# A minibinder against Legionella type II secretion system protein L

A proline, its side chain closed into a ring with the backbone, lay beside a leucine in one helix of the site. The target was type II secretion system protein L from Legionella, possibly represented by a single domain, and its partner was a 65-residue minibinder. All structures and binding effects described here were computed rather than measured.

Target sequence: MATCFVFVKSLTEDSFLSVSLDQNQQVVQPLVRRKAEDIIQFQANQRTYIIASGDNFAFHRLELPWLGEKKARTAIPYALEDKFAENVDELHFAFDRQHYQQGYYLIAACKKAYLQQLVQLVHDNGIHVDFLTIDWFALENKEICVAEDRLLIRDETFCGVLNSPLAELFLKKTTPEHRLYVFKESMPLPSPLMAQIIQEDNLYIWIAKRLLTHHPMNLAQGEFLADDQTRGKKRWIAAAAAMASLWLFTNLSLKIWDNFHLNQQIEEADKQIAVIYRQFFPQAQKVISPRFRIEQFLKTKGNDTDNPFWVLLNQLSRTIENSDISIEQIRYQSRILQVTIISKDFASVEAFENQLQKLNIKVKQTQASTRDKQVASTLELSL

Starting binder: NKEDFDELLKLAIKKLKKILKSDDFDDEEREEFEKALELLEDISKGEPSVSDMTELQFIYNLLKD

Backbone model:
């Protein structure tokens, strides 16, 4: 599944710099300034990351025990009160468990008004937001990034963004352990204080690639969390509607059961195949391109042509197409594919096992149980 | 808070003016310090941003050296 990165540098923008990357960091939509209408076209098939500029944030490490989210949200503003000129009531403090290390919170703070306006700008443009973060999170410790006329810094002594005169003062205090990333479009630094790492990628592509792997913090938390709740409720409502529709179809089918036996068997097989495929590839949003994702997995796993997982999975998939068996769970470890299936009775399980054995697959039944007139059986498949 | 910010700002400006009165620095170093002083004086005239306290603390610690 691809990710669309939308960079918001100003709250007055009517167009946005955007780029889309796939899971392998390949560019699938080029880095171009786009109107919202064009970005919306991509969102149906992509996750959307909104990237705020670090200029509008302060970053602090706070030594405090992990208090759990509710208590931490109450305590952190008061613990950082002396670090800001503003009243803490005007500030949004973002943190998460993933960035809590060695007794320290990593806090990203901004004005509530700024974040409200950012969310409003994106909403007014019709852009859906899956993740809201900051370009600064592209950095690891001891890293410095020349971002146009600014310096993004993540260091034990300073975290944040510095502009021209302060940037030069900071660079004089760096050590050989610091990594300074420079881009073709950046202005040259006046003094070569340390080794510069010149990147071939554009600044924004570089940031996007690193945000895919660096586990950035989501700013949509605390009082700004409402979009996640709405998304969860919409998915739950859709599931409830699907269940109600299924209930109605079941009642209708029982009424016409005696007259139309033949048509029902074909449709059930197709649905089971789609469900099984999605359990294997939970990131996949379409069934129509399973070959492409399999080819990507083969490339990333190396050139091992003897991978028994793909052989077992292919044979399992073909066998299920022709049977009344549902798969509940699949696990693969140590060259054994462990499958939990649901069937009408034990005879159906034996028929399924026999079909697999005809394909020269070793089948061992490790567990079998009955629930609600169905049989749940766990099979170990190997070559 | 605002009081701590104003106090730190005054100290940083005072220290930077003291450095500029010395003859220990070449023309490029003096220009950098003069630009930093102008930045701090501009901050004192406006409303502070979210990051101004952090930047000010960075400058003040740097000037101790």
């Amino acid at each position: 599944m691809a990710t669309c990165f939308v960079f918001v540098k100003s709250l007055t923008e009517d167009s946005f710099l955007s780029v889309s990357l796939d899971q392998n960091q390949q560019v699938v939509q080029p880095l171009v300034r786009r109107k919202a209408e064009d970005i919306i076209q991509f969102q149906a098939n992509q996750r959307t990351y909104i990237i705020a500029s670090g200029d509008n944030f302060a970053f602090h490490r706070l030594e405090l025990p992990w208090l759990g989210e509710k208590k931490a949200r109450t305590a952190i503003p008061y613990a950082l009160e002396d670090k800001f000129a503003e009243n803490v009531d005007e500030l949004h403090f973002a943190f998460d468990r993933q960035h809590y290390q060695q007794g320290y919170y990593l806090i990203a703070a901004c004005k509530k008004a700024y974040l409200q306006q950012l969310v409003q700008l994106v909403h007014d443009n019709g852009i859906h937001v899956d993740f809201l973060t900051i370009d600064w999170f592209a950095l690891e410790n001891k890293e410095i990034c020349v971002a146009e006329d600014r310096l993004l810094i993540r260091d034990e002594t300073f975290c944040g963004v510095l502009n021209s005169p302060l940037a030069e003062l900071f660079l004089k205090k760096t050590t050989p352990e610091h990594r300074l990333y420079v881009f073709k479009e950046s202005m040259p630094l006046p003094s070569p204080l340390m080794a510069q790492i010149i990147q071939e990628d554009n600044l924004y592509i570089w940031i996007a690639k690193r945000l895919l792997t660096h586990h950035p913090m989501n700013l949509a938390q605390g009082e700004f969390l409402a979009d996640d709740q709405t998304r969860g409720k919409k998915r739950w409502i859709a599931a409830a509607a699907a269940m109600a529709s299924l209930w109605l179809f079941t009642n209708l089918s029982l009424k016409i059961w005696d007259n139309f036996h033949l048509n029902q068997q074909i449709e059930e097989a197709d649905k089971q195949i789609a469900v099984i495929y999605r359990q294997f590839f939970p990131q996949a949003q379409k069934v129509i391109s399973p070959r492409f994702r399999i080819e990507q997995f083969l490339k990333t796993k190396g050139n091992d042509t003897d991978n028994p997982f793909w052989v077992l999975l292919n044979q399992l998939s073909r066998t299920i197409e022709n049977s009344d068996i549902s798969i509940e769970q699949i696990r693969y470890q140590s060259r054994i594919l462990q499958v939990t299936i649901i069937s009408k009775d034990f005879a159906s399980v034996e028929a399924f096992e026999n079909q697999l054995q005809k394909l020269n697959i070793k089948v061992k039944q490790t567990q079998a149980s009955t629930r609600d007139k169905q049989v749940a059986s766990t099979l170990e498949l190997s070559l | 808070n605002k009081e701590d910010f104003d106090e730190l700002l005054k100290l940083a400006i005072k220290k930077l003016k003291k450095i500029l009165k010395s003859d220990d620095f070449d023309d490029e170093e003096r220009e950098e310090f003069e630009k930093a002083l102008e930045l701090l004086e501009d901050i004192s005239k406006g409303e502070p941003s979210v990051s101004d306290m952090t930047e000010l603390q960075f400058i003040y610690n740097l000037l101790k050296d």

The binder's second and third helices met that proline, Pro165, and nearby target residues including Phe158, Leu166 and Leu169. Its N terminus and the loop before helix 3 lay against the target around Phe84 and Ala85. Each candidate was made from the baseline, the best design up to that point.

## Candidate 1: N1S

The binder's terminal Asn1 formed backbone hydrogen bonds with target Glu81 and Phe84. With serine there, the candidate was superior by the score and became the baseline. Ser1 made the same bonds, so the contacts did not explain the gain.

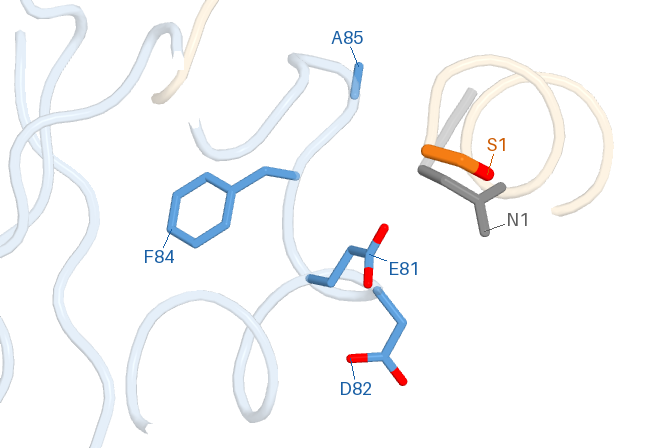
N1S near target Glu81, Phe84 and Ala85, with the old side chain gray, the new one orange and target residues blue. The close-ups each come from a single predicted structure, whose polar contacts are dashed; the text goes by what most predictions agree on, which may be fewer bonds.

## Candidate 2: E32D, S51T and L62K

In binder helix 2, Glu32 formed a salt bridge with target Lys172, touched Leu169 and lay near the like charge of Glu168. In helix 3, Ser51 hydrogen-bonded to the backbone of target Asp55, and Leu62 rested on target Leu169 and Lys173.

The candidate was far inferior by the score and could not be placed reliably on the target. A shortened salt-bridge partner or a charge against nonpolar surface might have been responsible, but the substitutions were not tested separately.

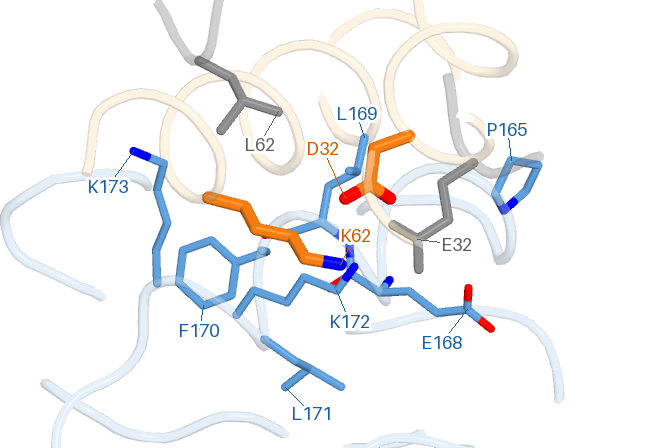
E32D and L62K laid onto the baseline pose, near target Glu168, Leu169, Lys172 and Lys173.

## Candidate 3: V50S

Val50, in the binder loop before helix 3, nestled among target Phe57, Ala58, Phe84 and Cys110. Serine was predicted to destabilize the complex severely, and no dependable binding geometry emerged. A small hydroxyl-bearing side chain probably could not replace valine's methyl groups in this hydrophobic pocket.

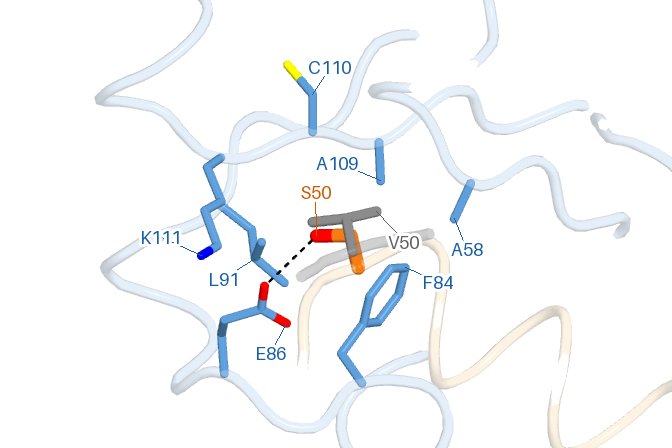
V50S among target Ala58, Phe84 and Cys110.

## Candidate 4: A36V

Ala36 in binder helix 2 only grazed target Leu166. The valine candidate was predicted to bind more tightly and was carried forward.

Val36 lay against target Pro165, and the binder shifted. Its Val50 gained a backbone hydrogen bond to target Glu86, its Glu32 drew away from target Glu168 and Leu169, and its Phe58 left target Leu162. The benefit may have come from covering the proline ring, from the repositioning, or both.

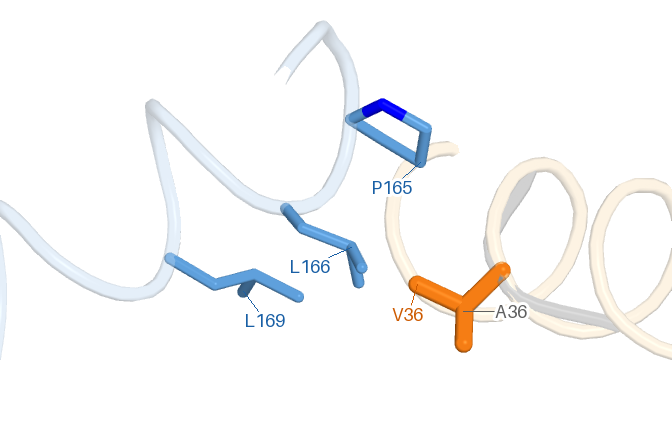
A36V near target Pro165, Leu166 and Leu169, with the old binder laid onto the new pose.

## Candidate 5: E55P

Glu55, in binder helix 3, leaned on target Leu166. Proline made the design far inferior by the score and left its placement uncertain. Lacking an amide hydrogen and restricting the backbone, it probably distorted a helix that carried much of the interface.

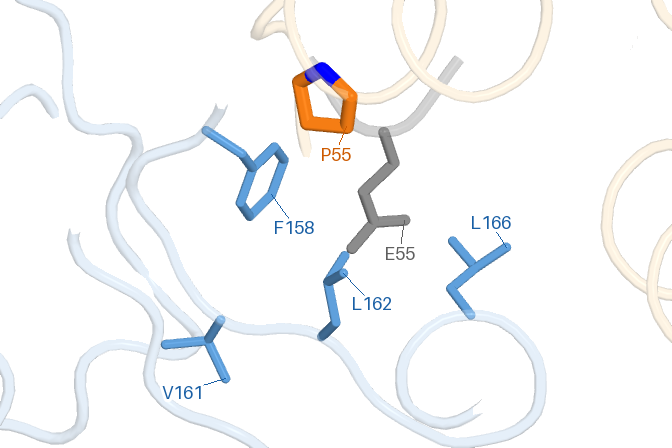
E55P laid onto the baseline pose, near target Phe158, Leu162 and Leu166.

## Candidate 6: E7D, V50L and E55L

Glu7 in binder helix 1 had no lasting target contact. Val50 touched target Phe57 and Cys110 and bonded through its backbone to Glu86, while Glu55 met target Leu166. Much weaker binding was predicted for the combination.

Leu50 reached target Phe57, Ala58, Phe84 and Cys110 but lacked the hydrogen bond, and Leu55 merely brushed target Val161, Leu162 and Leu166. The larger residue may have displaced the loop from the pocket, although its effect was not isolated.

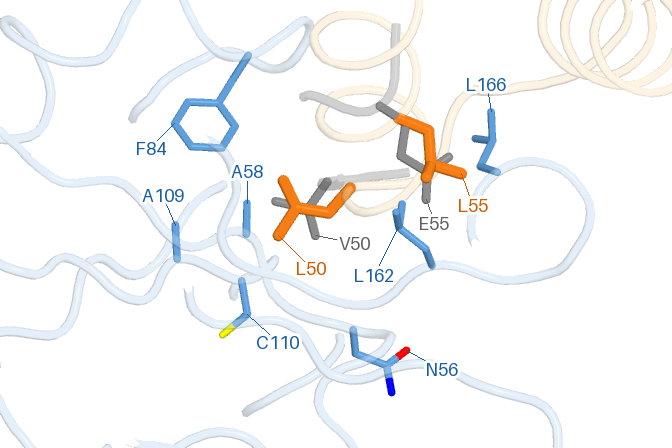
V50L and E55L with target Ala58, Phe84, Cys110, Leu162 and Leu166.

## Candidate 7: E7H

Binder Glu7, which had no regular partner on the target, was replaced by histidine. The score was essentially unchanged, and the baseline stood. His7 likewise found no steady partner, and a new hydrogen bond between binder Thr54 and target His60 brought no evident advantage.

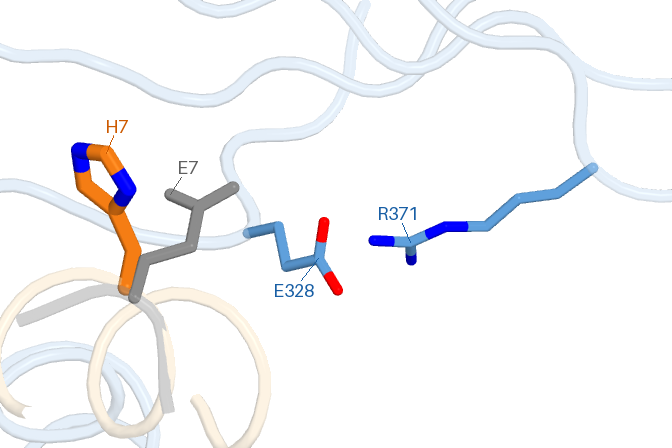
E7H with target Glu328 and Arg371.

## Candidate 8: P48G

In the loop before binder helix 3, Pro48 rested on target Ala85 and made a backbone hydrogen bond to Lys111. Glycine was predicted to destabilize the complex.

Gly48 scarcely reached target Lys111. Binder Ser1 and Lys2 lost their backbone bonds to target Phe84 and Ala85, and Val50 left target Phe57. New contacts, including binder Phe33 against target Leu169, did not compensate. The proline's rigidity had probably helped to seat this end of the binder.

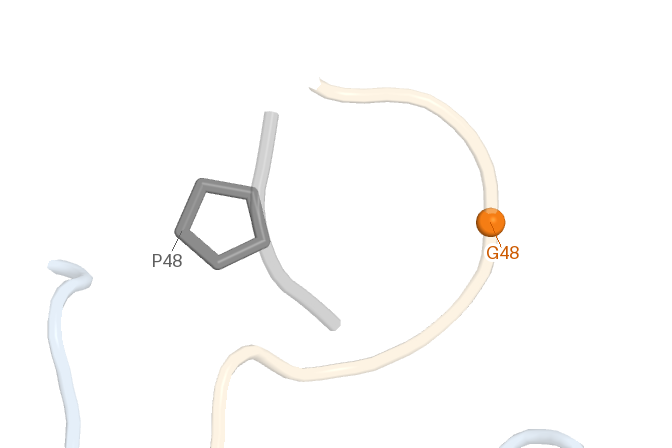
P48G with the old binder laid onto the new pose and no target residue close enough to draw.

## Candidate 9: S1Y

In the baseline, binder Ser1 shared a backbone hydrogen bond with target Phe84. Tyrosine proved inferior by the score. Tyr1 kept that bond and added both packing and a hydrogen bond with target Glu81, so the contacts offered no explanation for the decline.

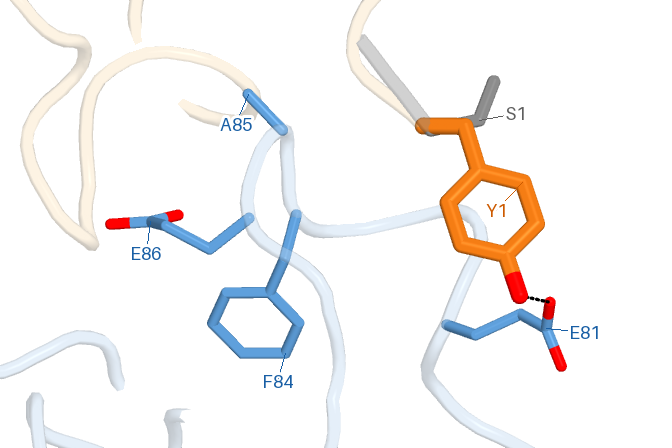
S1Y beside target Glu81, Phe84, Ala85 and Glu86.

## Candidate 10: L11I, M53F and F58D

Leu11 in binder helix 1 made no persistent target contact. In helix 3, Met53 lay against target Lys83 and Phe84, and Phe58 against target Phe158 and Phe170.

By the score this candidate was far inferior, and its pose was unreliable. Putting a carboxylate against aromatic rings was a plausible cause, since burying a charge is costly, but the other substitutions may have contributed.

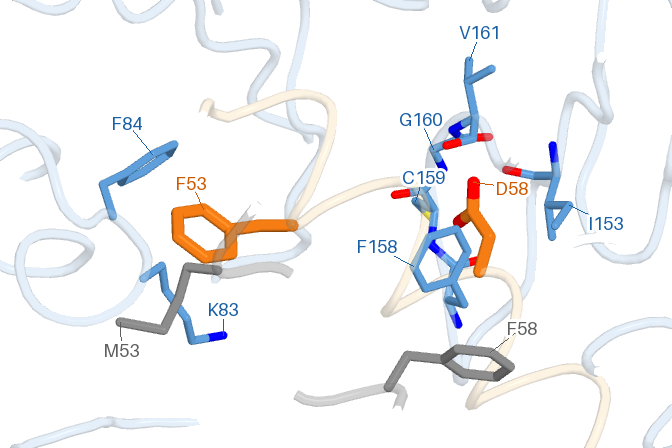
M53F and F58D laid onto the baseline pose, near target Lys83, Phe84 and Phe158.

## Candidate 11: K18Q and E32L

Lys18 in binder helix 1 did not steadily engage the target, whereas Glu32 held its salt bridge with target Lys172. Together the substitutions were predicted to stabilize the complex, and both entered the baseline.

Gln18 remained unengaged, but Leu32 spread across target Pro165, Glu168, Leu169 and Lys172. Binder Val36 also reached target Leu166, and Thr54 hydrogen-bonded to target His60. Leucine was the likelier contributor, though it was not tested alone. Charged side chains have hydrocarbon stems, and covering these along with a proline and a leucine can outweigh an exposed salt bridge.

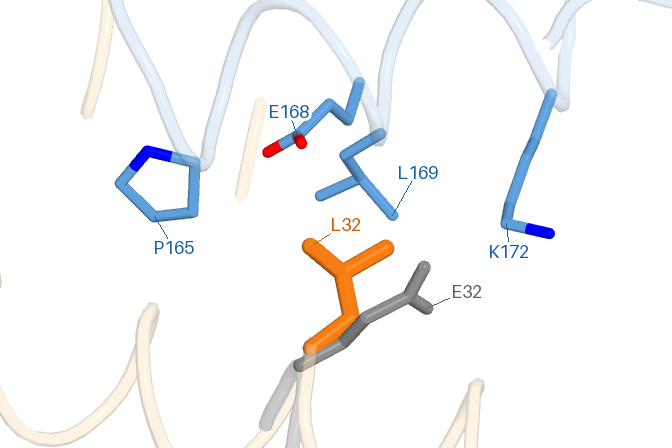
E32L with target Pro165, Glu168, Leu169 and Lys172.

## Candidate 12: D26S, E55K and K64T

Neither Asp26, in a binder loop, nor Lys64, in helix 3, had a stable target contact. Glu55 by then touched target Leu162 and Leu166. Tighter binding was predicted, and all three substitutions were kept.

Lys55 lay on the same leucines, presumably through its methylene groups, while Ser26 and Thr64 acquired no partners. The contacts did not account for the gain, although a less negative binder may have suited the region near target Glu168.

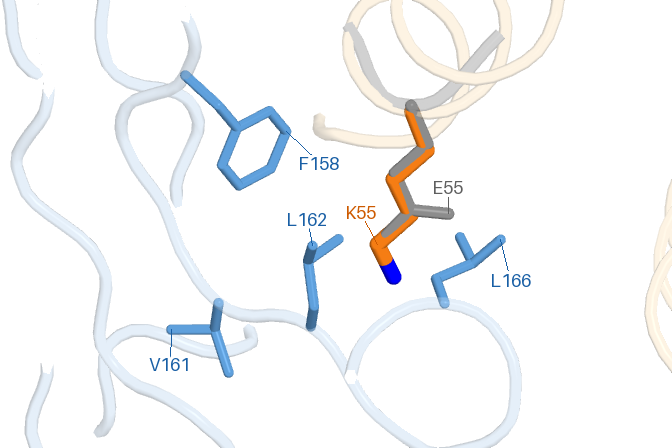
E55K near target Phe158, Val161, Leu162 and Leu166.

## Candidate 13: L32F and T54W

Binder Leu32 covered target Pro165, Glu168, Leu169 and Lys172. Thr54, in helix 3, touched target Phe158 and His60 and hydrogen-bonded to the latter. The aromatic pair was predicted to make the design bind more weakly.

Phe32 retained only target Pro165 and Leu169, and Trp54 met target Phe158 and Leu162 but gave up His60. Binder Phe58 moved from target Phe158 and Phe170 to Leu166 and Leu169. Either larger ring might have disturbed an already close fit.

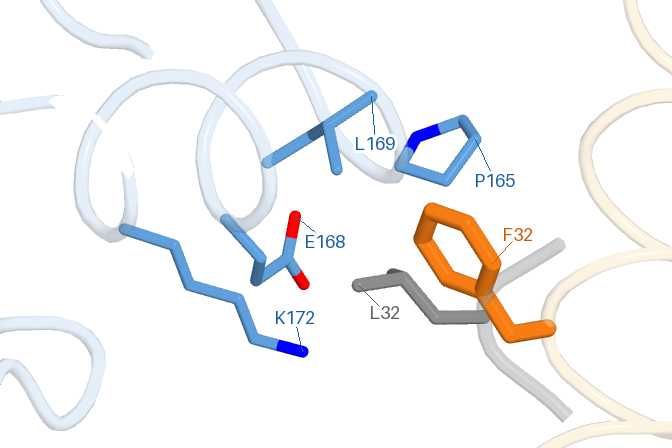
L32F with target Pro165, Glu168, Leu169 and Lys172.

## Candidate 14: L32Y, K55M and F58M

Binder Leu32 occupied the patch around target Pro165, Lys55 lay on target Leu162 and Leu166, and Phe58 met target Phe158 and Phe170. These substitutions were predicted to destabilize the complex greatly.

Tyr32 hydrogen-bonded to the target backbone at Pro165 and Leu169 but no longer packed against Leu169 or Lys172. Met55 exchanged target Leu166 for Phe158, Met58 kept its aromatic partners and added target Leu162, and binder Thr54 lost its bond to target His60. The nonpolar fit may have suffered, but no single substitution could be blamed.

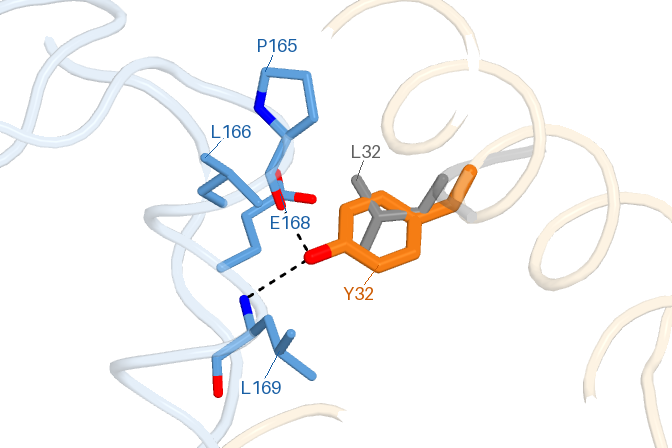
L32Y near target Pro165, Leu166, Glu168 and Leu169, with the old binder laid onto the new pose.

## The resulting design

Candidate 12 was the best overall and far superior to the start by the score. It carried N1S, K18Q, D26S, E32L, A36V, E55K and K64T, and its interface was predicted with confidence.

Final binder: SKEDFDELLKLAIKKLKQILKSDDFSDEERELFEKVLELLEDISKGEPSVSDMTKLQFIYNLLTD

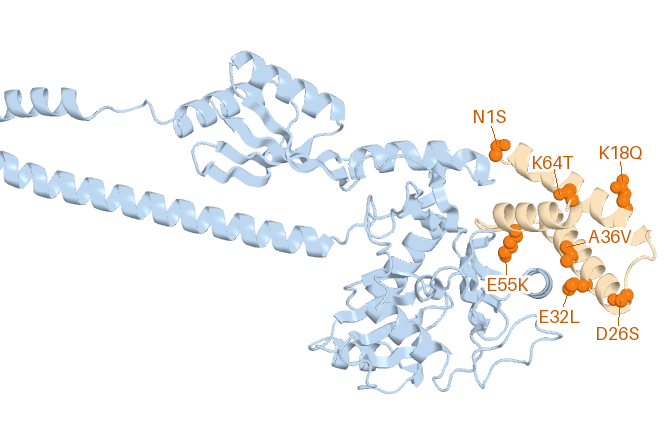
The final complex, with the target pale blue, the binder pale orange and side chains that differ from the start as orange spheres.

## What the predictions favored

The predictions favored moderately sized aliphatic side chains around target Pro165, with valine at binder position 36 and leucine at 32. At the other end of the site, they favored binder Val50 in the pocket lined by target Phe57, Phe84 and Cys110, supported by a rigid Pro48 and a small Ser1 bonding through its backbone.

Along helix 3, the preferred design set Thr54 against target His60, Lys55 across target Leu162 and Leu166, and Phe58 against target Phe158 and Phe170, flanked by the binder's nonpolar Met53 and Leu62. Support for these choices came mostly from combined substitutions.

The clearest things to avoid in the binder were serine at 50, proline at 55, glycine at 48 and tyrosine at 1. Less certainly, the predictions disfavored added bulk at 32, 50 or 54 and a charge at 58 or 62.